# A nanobody against a bacterial MarR family regulator

The surface this nanobody covers is largely helical, with some loop residues, and mixes hydrophobic side chains with polar and charged ones. It belongs to the target, a bacterial transcriptional regulator of the MarR family.

Target sequence: MKRKTDHPPEIEPIQDKSRVEPPTATQAAAKEPVLAVMRELVRTYQAFYTYDEEHIRQLGLTVPQFDVICTLGNTPGMMMGQIAEKTLVTKGTLTGIVDRLEKKGLVRREVPPDNRRCFIVVLTVDGERVFEEVFPAHIAYMKERLSSLSHEEMQYIQRSLIRLREFF

Starting nanobody, the binder: QVQLQESGGGLVQAGGSLRLSCKASGITVSDYIMTWYRQAPGKERELVALIFSNGFTNTVDSVKGRFTISRDNVQNTVYLEMNNLKPEDTAVYYCNAYDPTKGVNYWGQGTQVTVSS

The predicted pose of the binder on its target:
């Protein structure tokens, strides 16, 4: 018979004080300022990606295709490793994206005259034309959303993001 | 004011062909990204084909080789030539003019395409 009555008087004030516990390790970790910074970074990226993808979808491109086209724009071309380094596309998926862009006639592979052991990826004439239309338009689309930020505010945000990136 | 008027839809048997037209007024089609979208009942509207202001075209994989977008700048008209039509191509087809710099879309009222099996 483990039945008890609800008579114990210490439930009120002593229970409140005796029930105060130190935070668990997980509760303490959840309050660390570094977590708040990292969560805000992720939330900012997600908000940016959603806005970014909306524009890019209306251009008939996927986000990785657009990233590769814009990375190659204003360059003489670059090797696959360089493209992977400069985009959010992993090296393992990049070949397929370049193949799709090549089938669309927007990029081609070249063997540079001064280095026959490797190839670079370059924009075709059509790829350059698409880049010339979509890149300034995309910057204008981004500028419109961020139109209330001053140049000084943008520089401050940029410096803060560079500082954060240096720790990784 | 901007108006886009689609025509050329209808009922066709599988394997058949249709040509859709989108006549524009109030804009010059060569200044915009002109796009055909379609929406089947109960589904989201999807991009089918587009033509950039420079004339380069892009077509989704599901209709590549069967559908061709083109533009006549003199008539200010955009076309969608649809060949080897399948029942899954049944949808309302919409013409769209997109100004990517301002993020502004203009839409036609749509034309029904029905492909019978």
């Amino acid at each position: 018979m483990k039945r008890k009555t609800d008579h114990p008087p210490e439930i009120e004030p002593i229970q409140d004080k005796s029930r105060v516990e130190p935070p668990t390790a997980t509760q303490a970790a959840a309050k660390e300022p570094v977590l708040a910074v990292m969560r805000e970074l992720v939330r900012t990226y997600q908000a940016f990606y959603t806005y970014d993808e909306e524009h890019i979808r209306q251009l008939g491109l996927t986000v990785p295709q657009f990233d590769v086209i814009c990375t190659l724009g204003n360059t003489p071309g670059m090797m696959m490793g360089q493209i992977a380094e400069k985009t959010l596309v992993t090296k393992g998926t990049l070949t397929g994206i370049v193949d799709r862009l090549e089938k669309k006639g927007l990029v081609r592979r070249e063997v540079p005259p001064d280095n026959r052991r490797c190839f670079i990826v370059v924009l075709t004439v059509d790829g350059e034309r698409v880049f010339e239309e979509v890149f300034p338009a995309h910057i204008a689309y981004m500028k419109e959303r961020l139109s209330s930020l001053s140049h000084e505010e943008m520089q401050y945000i940029q410096r803060s993001l560079i500082r954060l990136r240096e720790f990784f | 004011q901007v108006q886009l008027q689609e025509s050329g839809g209808g009922l066709v048997q599988a394997g058949g062909s249709l040509r859709l037209s989108c006549k524009a007024s109030g804009i010059t089609v060569s200044d915009y990204i002109m796009t055909w979208y379609r929406q089947a009942p109960g589904k989201e509207r999807e991009l089918v084909a587009l033509i950039f202001s420079n004339g380069f075209t892009n077509t989704v994989d599901s209709v590549k080789g069967r559908f061709t977008i083109s533009r006549d700048n003199v008539q200010n008209t955009v076309y969608l030539e649809m060949n080897n039509l399948k029942p899954e191509d049944t949808a309302v087809y919409y013409c769209n003019a997109y100004d990517p710099t301002k993020g502004v879309n203009y839409w036609g009222q749509g034309t029904q395409v029905t492909v019978s099996s």

Residues are numbered sequentially along each chain, not by an antibody scheme. Every structure here is computed, and every verdict on binding comes from a prediction rather than a measurement. Each mutant is built on the current lead, the best design so far, and compared with it.

## CDR2 and its CDR3 partners

Q: Is the Phe52→Val + Asn54→Arg mutant worse at binding than the starting design?

A: Yes, far worse in the prediction. In the starting design, Phe52 rests against the target's Val130, Glu133 and Val134, and Asn54 against its Arg129. The mutant has no reliable modelled placement. Valine may underfill the ring's space, and arginine may repel the target's Arg129, but the effects cannot be separated.

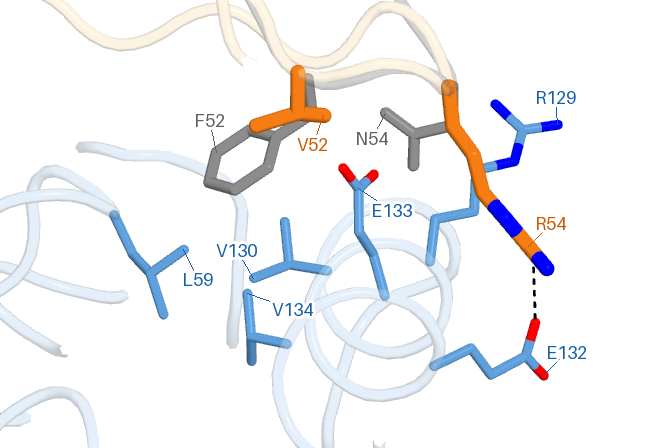
Phe52→Val + Asn54→Arg near the target's Arg129, Val130, Glu133 and Val134, with old side chains gray, new ones orange and target residues blue. Each close-up shows one of several predicted models, with close polar atoms joined by dashes; only those that persist from model to model count as bonds in the text.

Q: Does Phe56→Lys + Tyr98→Glu strengthen, weaken or preserve binding?

A: It weakens it greatly, by this estimate. The binder's Phe56 lies on the target's Leu106, Asp126 and Val130, and its Tyr98 on the target's His55 and Gln58. No convincing complex emerges, plausibly because both swaps replace a broad packing surface with a charge that is costly to bury.

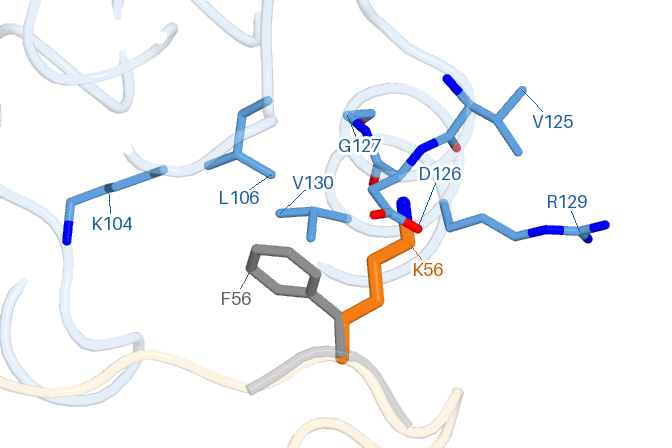
Phe56→Lys, overlaid on the lead's pose, near the target's Leu106, Asp126 and Val130.

Q: With Ser53→Asn + Asn58→Arg, does the binder become less sticky toward the target?

A: Yes, it is predicted to be much less sticky. In the lead, Ser53 hydrogen-bonds to the target's Glu133 through backbone and side chain, while Asn58 bonds to the target's Gly60 backbone and Lys104. The mutant's position is uncertain. Longer side chains may upset this geometry, and arginine would bring positive charge near that lysine.

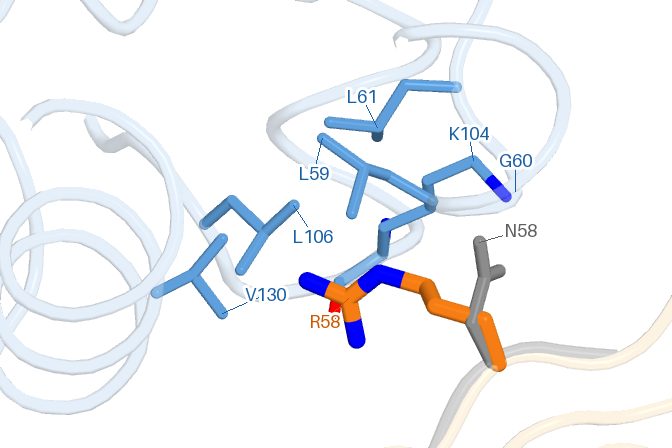
Asn58→Arg, overlaid on the lead's pose, near the target's Gly60 and Lys104.

Q: Is Ser53→Thr + Thr59→Ile a poorer binder than the current lead?

A: No, it is a better predicted binder and becomes the lead. The binder's Thr53 keeps serine's hydrogen bonds to the target's Glu133 and also packs against it, presumably using its extra methyl group. The binder's Thr59 only grazes the target's Lys104, and Ile59 makes no lasting contact. The contacts point toward Thr53, though neither swap is tested alone.

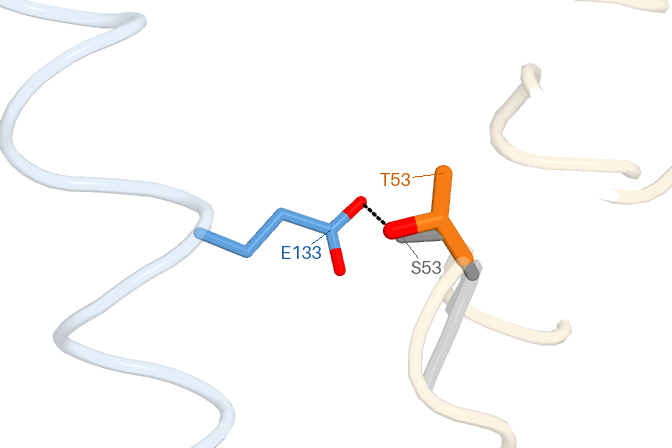
Ser53→Thr beside the target's Glu133.

Q: Is the Phe56→Tyr + Gly103→Asn mutant worse at binding than the current lead?

A: No, it is predicted to be better, and both swaps carry forward. The binder's Tyr56 retains the ring's packing and adds a hydrogen bond to the backbone of the target's Lys104. In CDR3, where Gly103 has no stable contact, Asn103 bonds to the target's Gln58 and leans on its Tyr141. The binder's Tyr98 stops packing on the target's His55, but the additions appear to outweigh that loss.

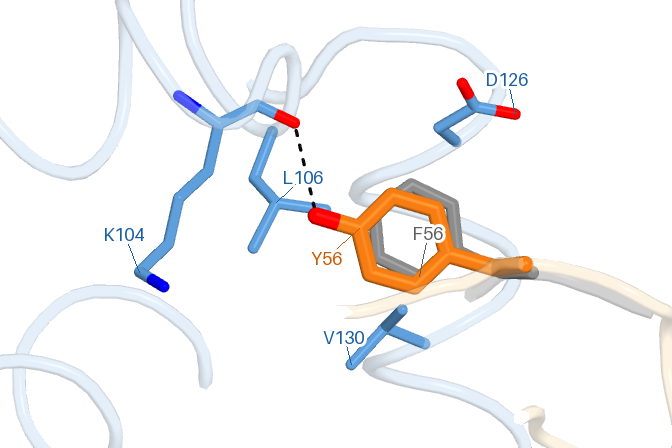
Phe56→Tyr among the target's Lys104, Leu106, Asp126 and Val130.

## Around the target's Leu59 and Val130

Q: What is the best estimate for Leu50→Thr: stronger, weaker or unchanged binding?

A: Much weaker, by this estimate. The binder's Leu50 sits against the target's Leu59, and with threonine no dependable pose is found. This lone swap suggests that a shorter, more polar side chain cannot replace that hydrophobic contact.

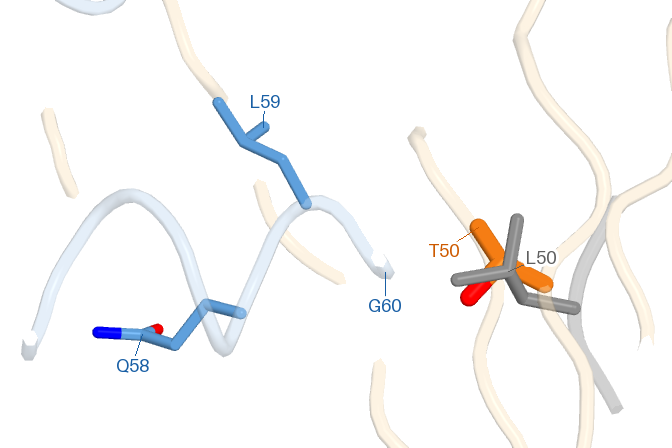
Leu50→Thr near the target's Gln58, Leu59 and Gly60.

Q: Does Phe52→Leu + Thr53→Tyr make the binder less sticky?

A: Yes, far less sticky as modelled, with no trustworthy placement. Leucine offers the target's Val130 and Val134 less surface than phenylalanine does. Tyrosine also holds its hydroxyl much farther out than threonine, probably too far to keep the same bond to the target's Glu133.

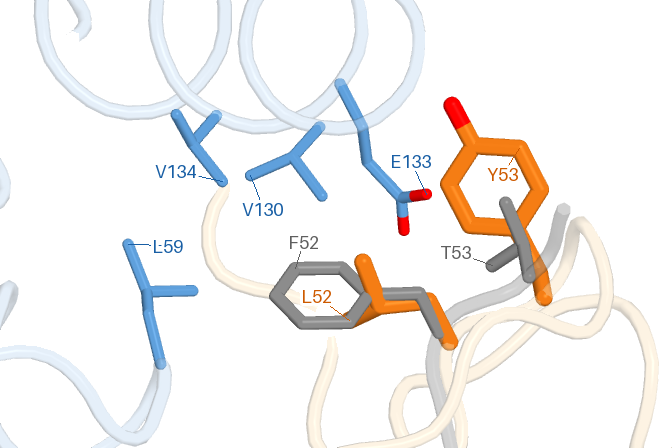
Phe52→Leu + Thr53→Tyr, overlaid on the lead's pose, near the target's Val130, Glu133 and Val134.

Q: Is the Leu50→Gly mutant a poorer binder than the current lead?

A: Yes, a far poorer one in the prediction. With no side chain, the binder's position 50 loses touch with the target's Leu59. The binder's Tyr98 now packs on that leucine but gives up a hydrogen bond it makes to the target's Gln58 in the lead. The rearrangement apparently cannot make up for the gap.

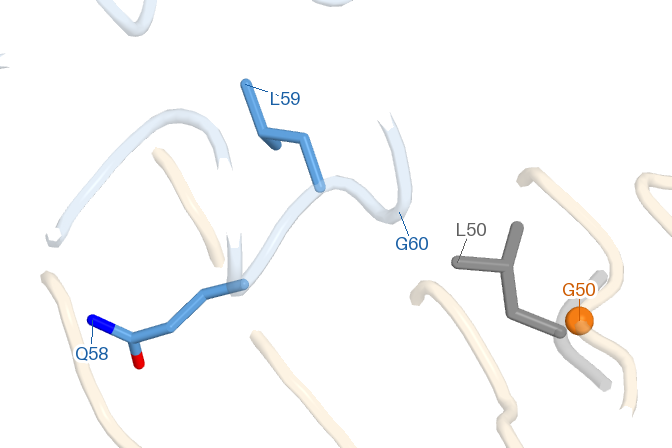
Leu50→Gly near the target's Gln58, Leu59 and Gly60.

Q: Is Ile33→Leu + Tyr56→Gly worse at binding than the current lead?

A: Yes, it is computed to be far worse, and its pose is unresolved. The binder's Ile33, in CDR1, only brushes the target's Leu59 and Glu133. Glycine at 56 removes both the ring that covers the target's Leu106 and Val130 and the hydroxyl that reaches its Lys104, making this swap the likelier cause.

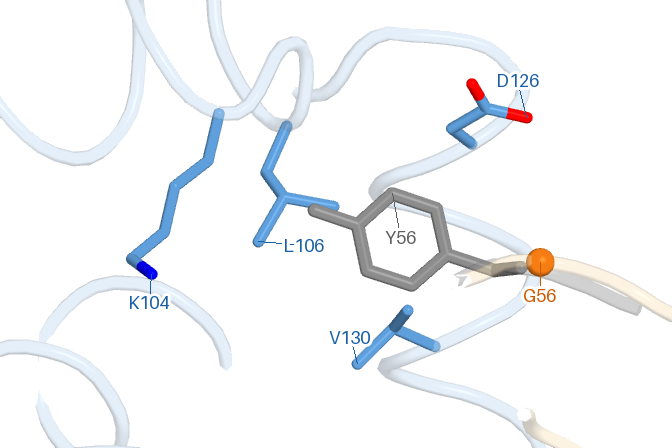
Tyr56→Gly, overlaid on the lead's pose, near the target's Lys104, Leu106, Asp126 and Val130.

## From the target's Gln58 to its Val134

Q: Would Phe52→Leu + Tyr98→Arg strengthen, weaken or preserve binding?

A: Weaken it, by this estimate. The binder's Leu52 reaches the target's Val130 and Glu133 but misses Val134. Its Arg98 still bonds to the target's Gln58, while packing on His55 instead.

Elsewhere, the binder's Asn54 gains backbone bonds to the target's Arg129 and Glu133, and its Asn103 bonds to the target's Glu144. However, its Tyr56 loses the bond to the target's Lys104, and its Pro100 lets go of the target's His55 and Ala137. New hydrogen bonds do not guarantee a better interface.

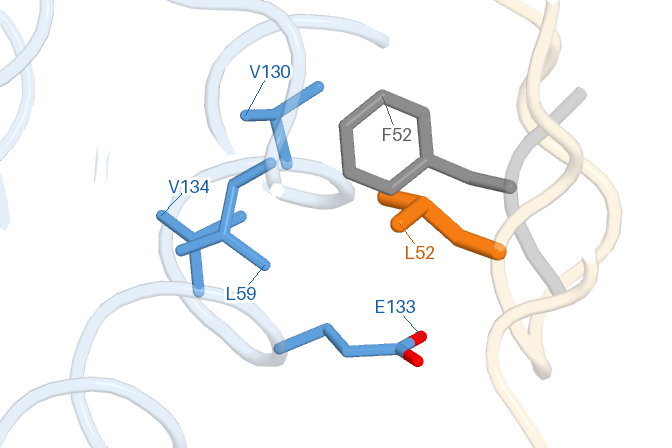
Phe52→Leu near the target's Val130, Glu133 and Val134.

Q: With Asn58→Tyr + Tyr98→Gln, does the binder become less sticky?

A: Yes, much less so in the prediction, and no clear docking emerges. Tyrosine may be too bulky where the binder's Asn58 bridges the target's Gly60 and Lys104. Glutamine at 98 could still hydrogen-bond but has no ring to lay against the target's Gln58.

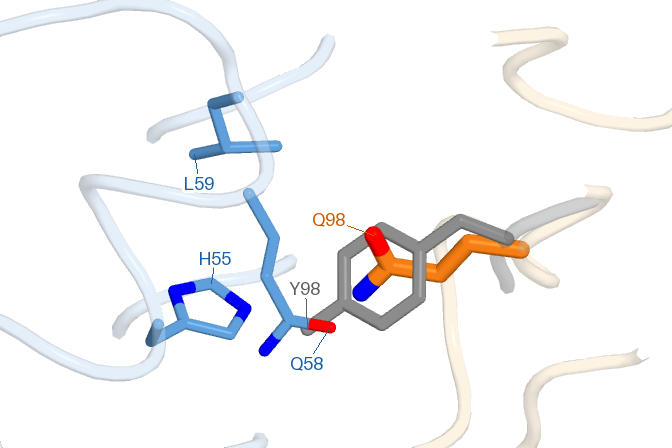
Tyr98→Gln, overlaid on the lead's pose, near the target's His55, Gln58 and Leu59.

Q: Is Leu50→Ile + Phe52→Leu a poorer binder than the current lead?

A: Yes, a poorer predicted binder. The binder's Ile50 still meets the target's Leu59, but Leu52 again falls short of the target's Val134. The binder's Asn54 gains bonds to the target's Glu133, while its Asn58 loses the bond to the target's Gly60. The recurring gap at Val134 suggests that the ring's reach matters.

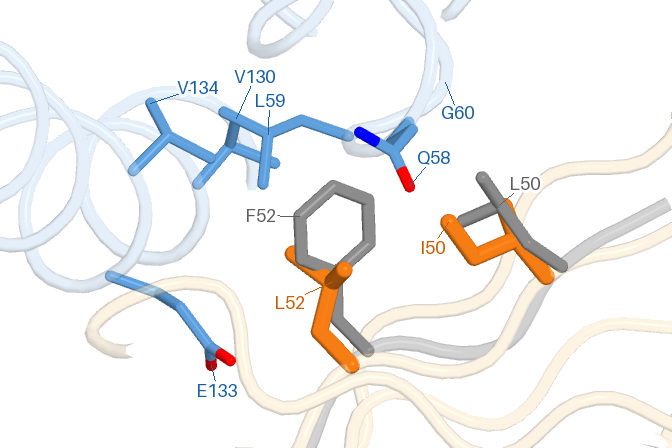
Leu50→Ile + Phe52→Leu near the target's Leu59, Val130, Glu133 and Val134.

## Around the target's Gly60 and Lys104

Q: Is the Asn58→Pro mutant worse at binding than the current lead?

A: Yes, far worse as computed. The binder's Asn58 bonds to the target's Gly60 and Lys104, whereas Pro58 holds no steady contact. Proline lacks a side-chain amide and may also distort the backbone.

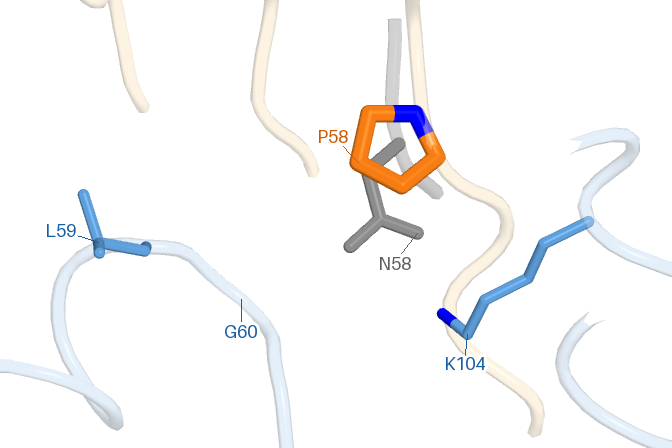
Asn58→Pro near the target's Gly60 and Lys104.

Q: Does Leu50→Glu strengthen, weaken or preserve binding?

A: It weakens it sharply, by this estimate, leaving no credible pose. Glutamate is long enough to approach the target's Leu59, but that leucine offers nothing to offset a buried charge. Length alone seems insufficient here.

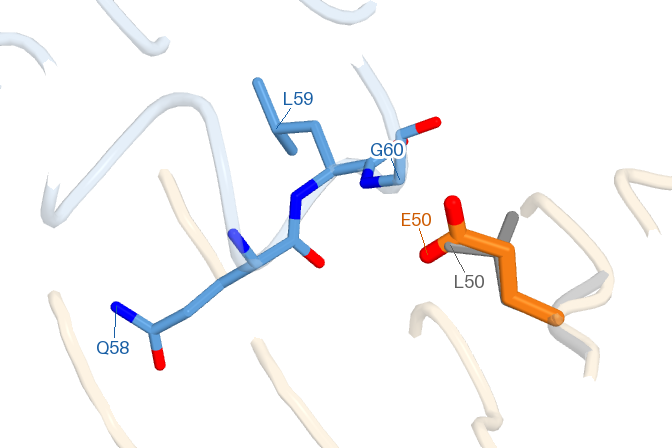
Leu50→Glu, overlaid on the lead's pose, near the target's Gln58, Leu59 and Gly60.

Q: Does Leu50→Met + Tyr56→Phe leave the binder less sticky?

A: No, it is predicted to be about equally sticky, and the lead stays. The binder's Met50 packs on the target's Leu59 and extends to Gly60. Its Phe56 keeps the ring's packing but loses the bond to the target's Lys104. Either both swaps matter little, or a gain offsets a loss.

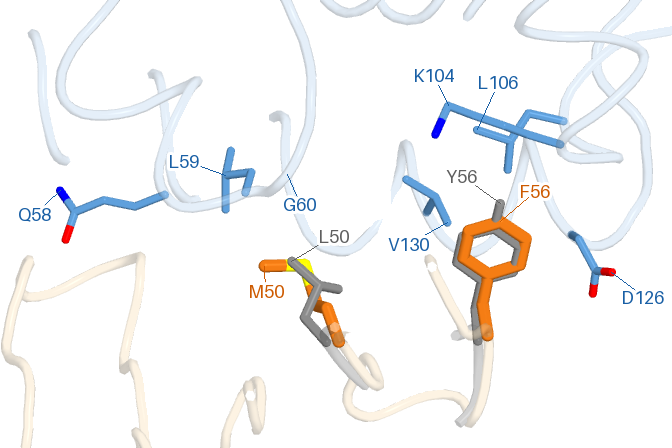
Leu50→Met + Tyr56→Phe near the target's Leu59, Gly60, Lys104, Leu106 and Val130.

## Beside the target's Arg129 and Glu133

Q: Is the Asn54→Ser mutant a poorer binder than the current lead?

A: No, it is a better predicted binder and takes the lead. By now the binder's Asn54 hydrogen-bonds to the backbone of the target's Arg129, and Ser54 packs against that residue instead. The binder's Leu47 also gains contact with the target's Gly60, and its Thr101 with the target's Ala137. The smaller side chain may let the whole binder settle more closely.

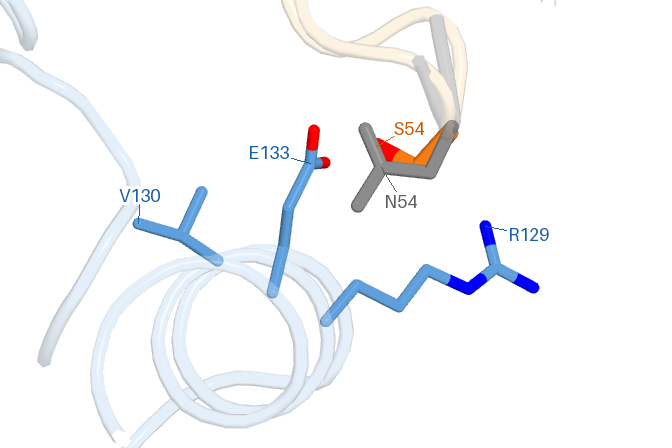
Asn54→Ser near the target's Arg129, Val130 and Glu133.

Q: Is the Ile33→Val mutant worse at binding than the current lead?

A: No, they are comparable in the prediction, and the swap is not kept. In this lead Ile33 packs on the target's Glu133, while the shorter Val33 only skims Glu133 and Leu59. The binder's Phe52 and Pro100 pick up contact with the target's Leu59, perhaps compensating.

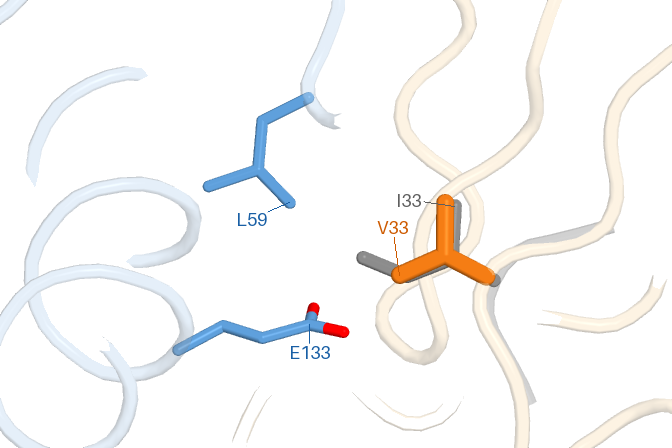
Ile33→Val near the target's Leu59 and Glu133.

## The whole interface

The best design carries Ser53→Thr + Asn54→Ser + Phe56→Tyr + Thr59→Ile + Gly103→Asn. It is predicted to bind far better than the start, with a confidently modelled interface.

Final sequence: QVQLQESGGGLVQAGGSLRLSCKASGITVSDYIMTWYRQAPGKERELVALIFTSGYTNIVDSVKGRFTISRDNVQNTVYLEMNNLKPEDTAVYYCNAYDPTKNVNYWGQGTQVTVSS

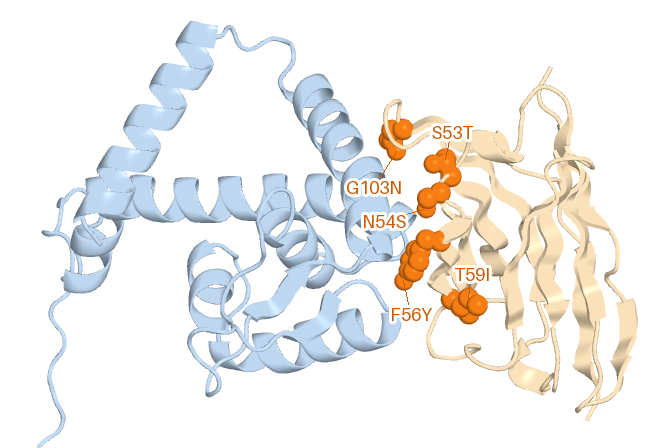
The final complex, with the target pale blue, the binder pale orange and side chains that differ from the start as orange spheres.

The predictions favor a hydrophobic core in CDR2. Binder position 50 wants a sizeable nonpolar side chain against the target's Leu59, with leucine or perhaps methionine serving. Phenylalanine at 52 spans the target's Val130 to Val134, and an aromatic ring at 56 covers its Leu106 and Val130. The support for those rings comes from paired swaps.

Around this core, the predictions favor compact polar binder residues: threonine at 53 for the target's Glu133, serine at 54 beside its Arg129, and asparagine at 58 between its Gly60 and Lys104. In CDR3, Tyr98, Asn103 and Asn105 bond to the target's Gln58, while Pro100 holds its His55 and Ala137.

The clearest things to avoid are a small or charged residue at binder position 50 and proline at 58, each predicted to be very damaging alone. Paired swaps also argue against giving up the rings at 52, 56 and 98, or placing bulky side chains at 53, 54 and 58.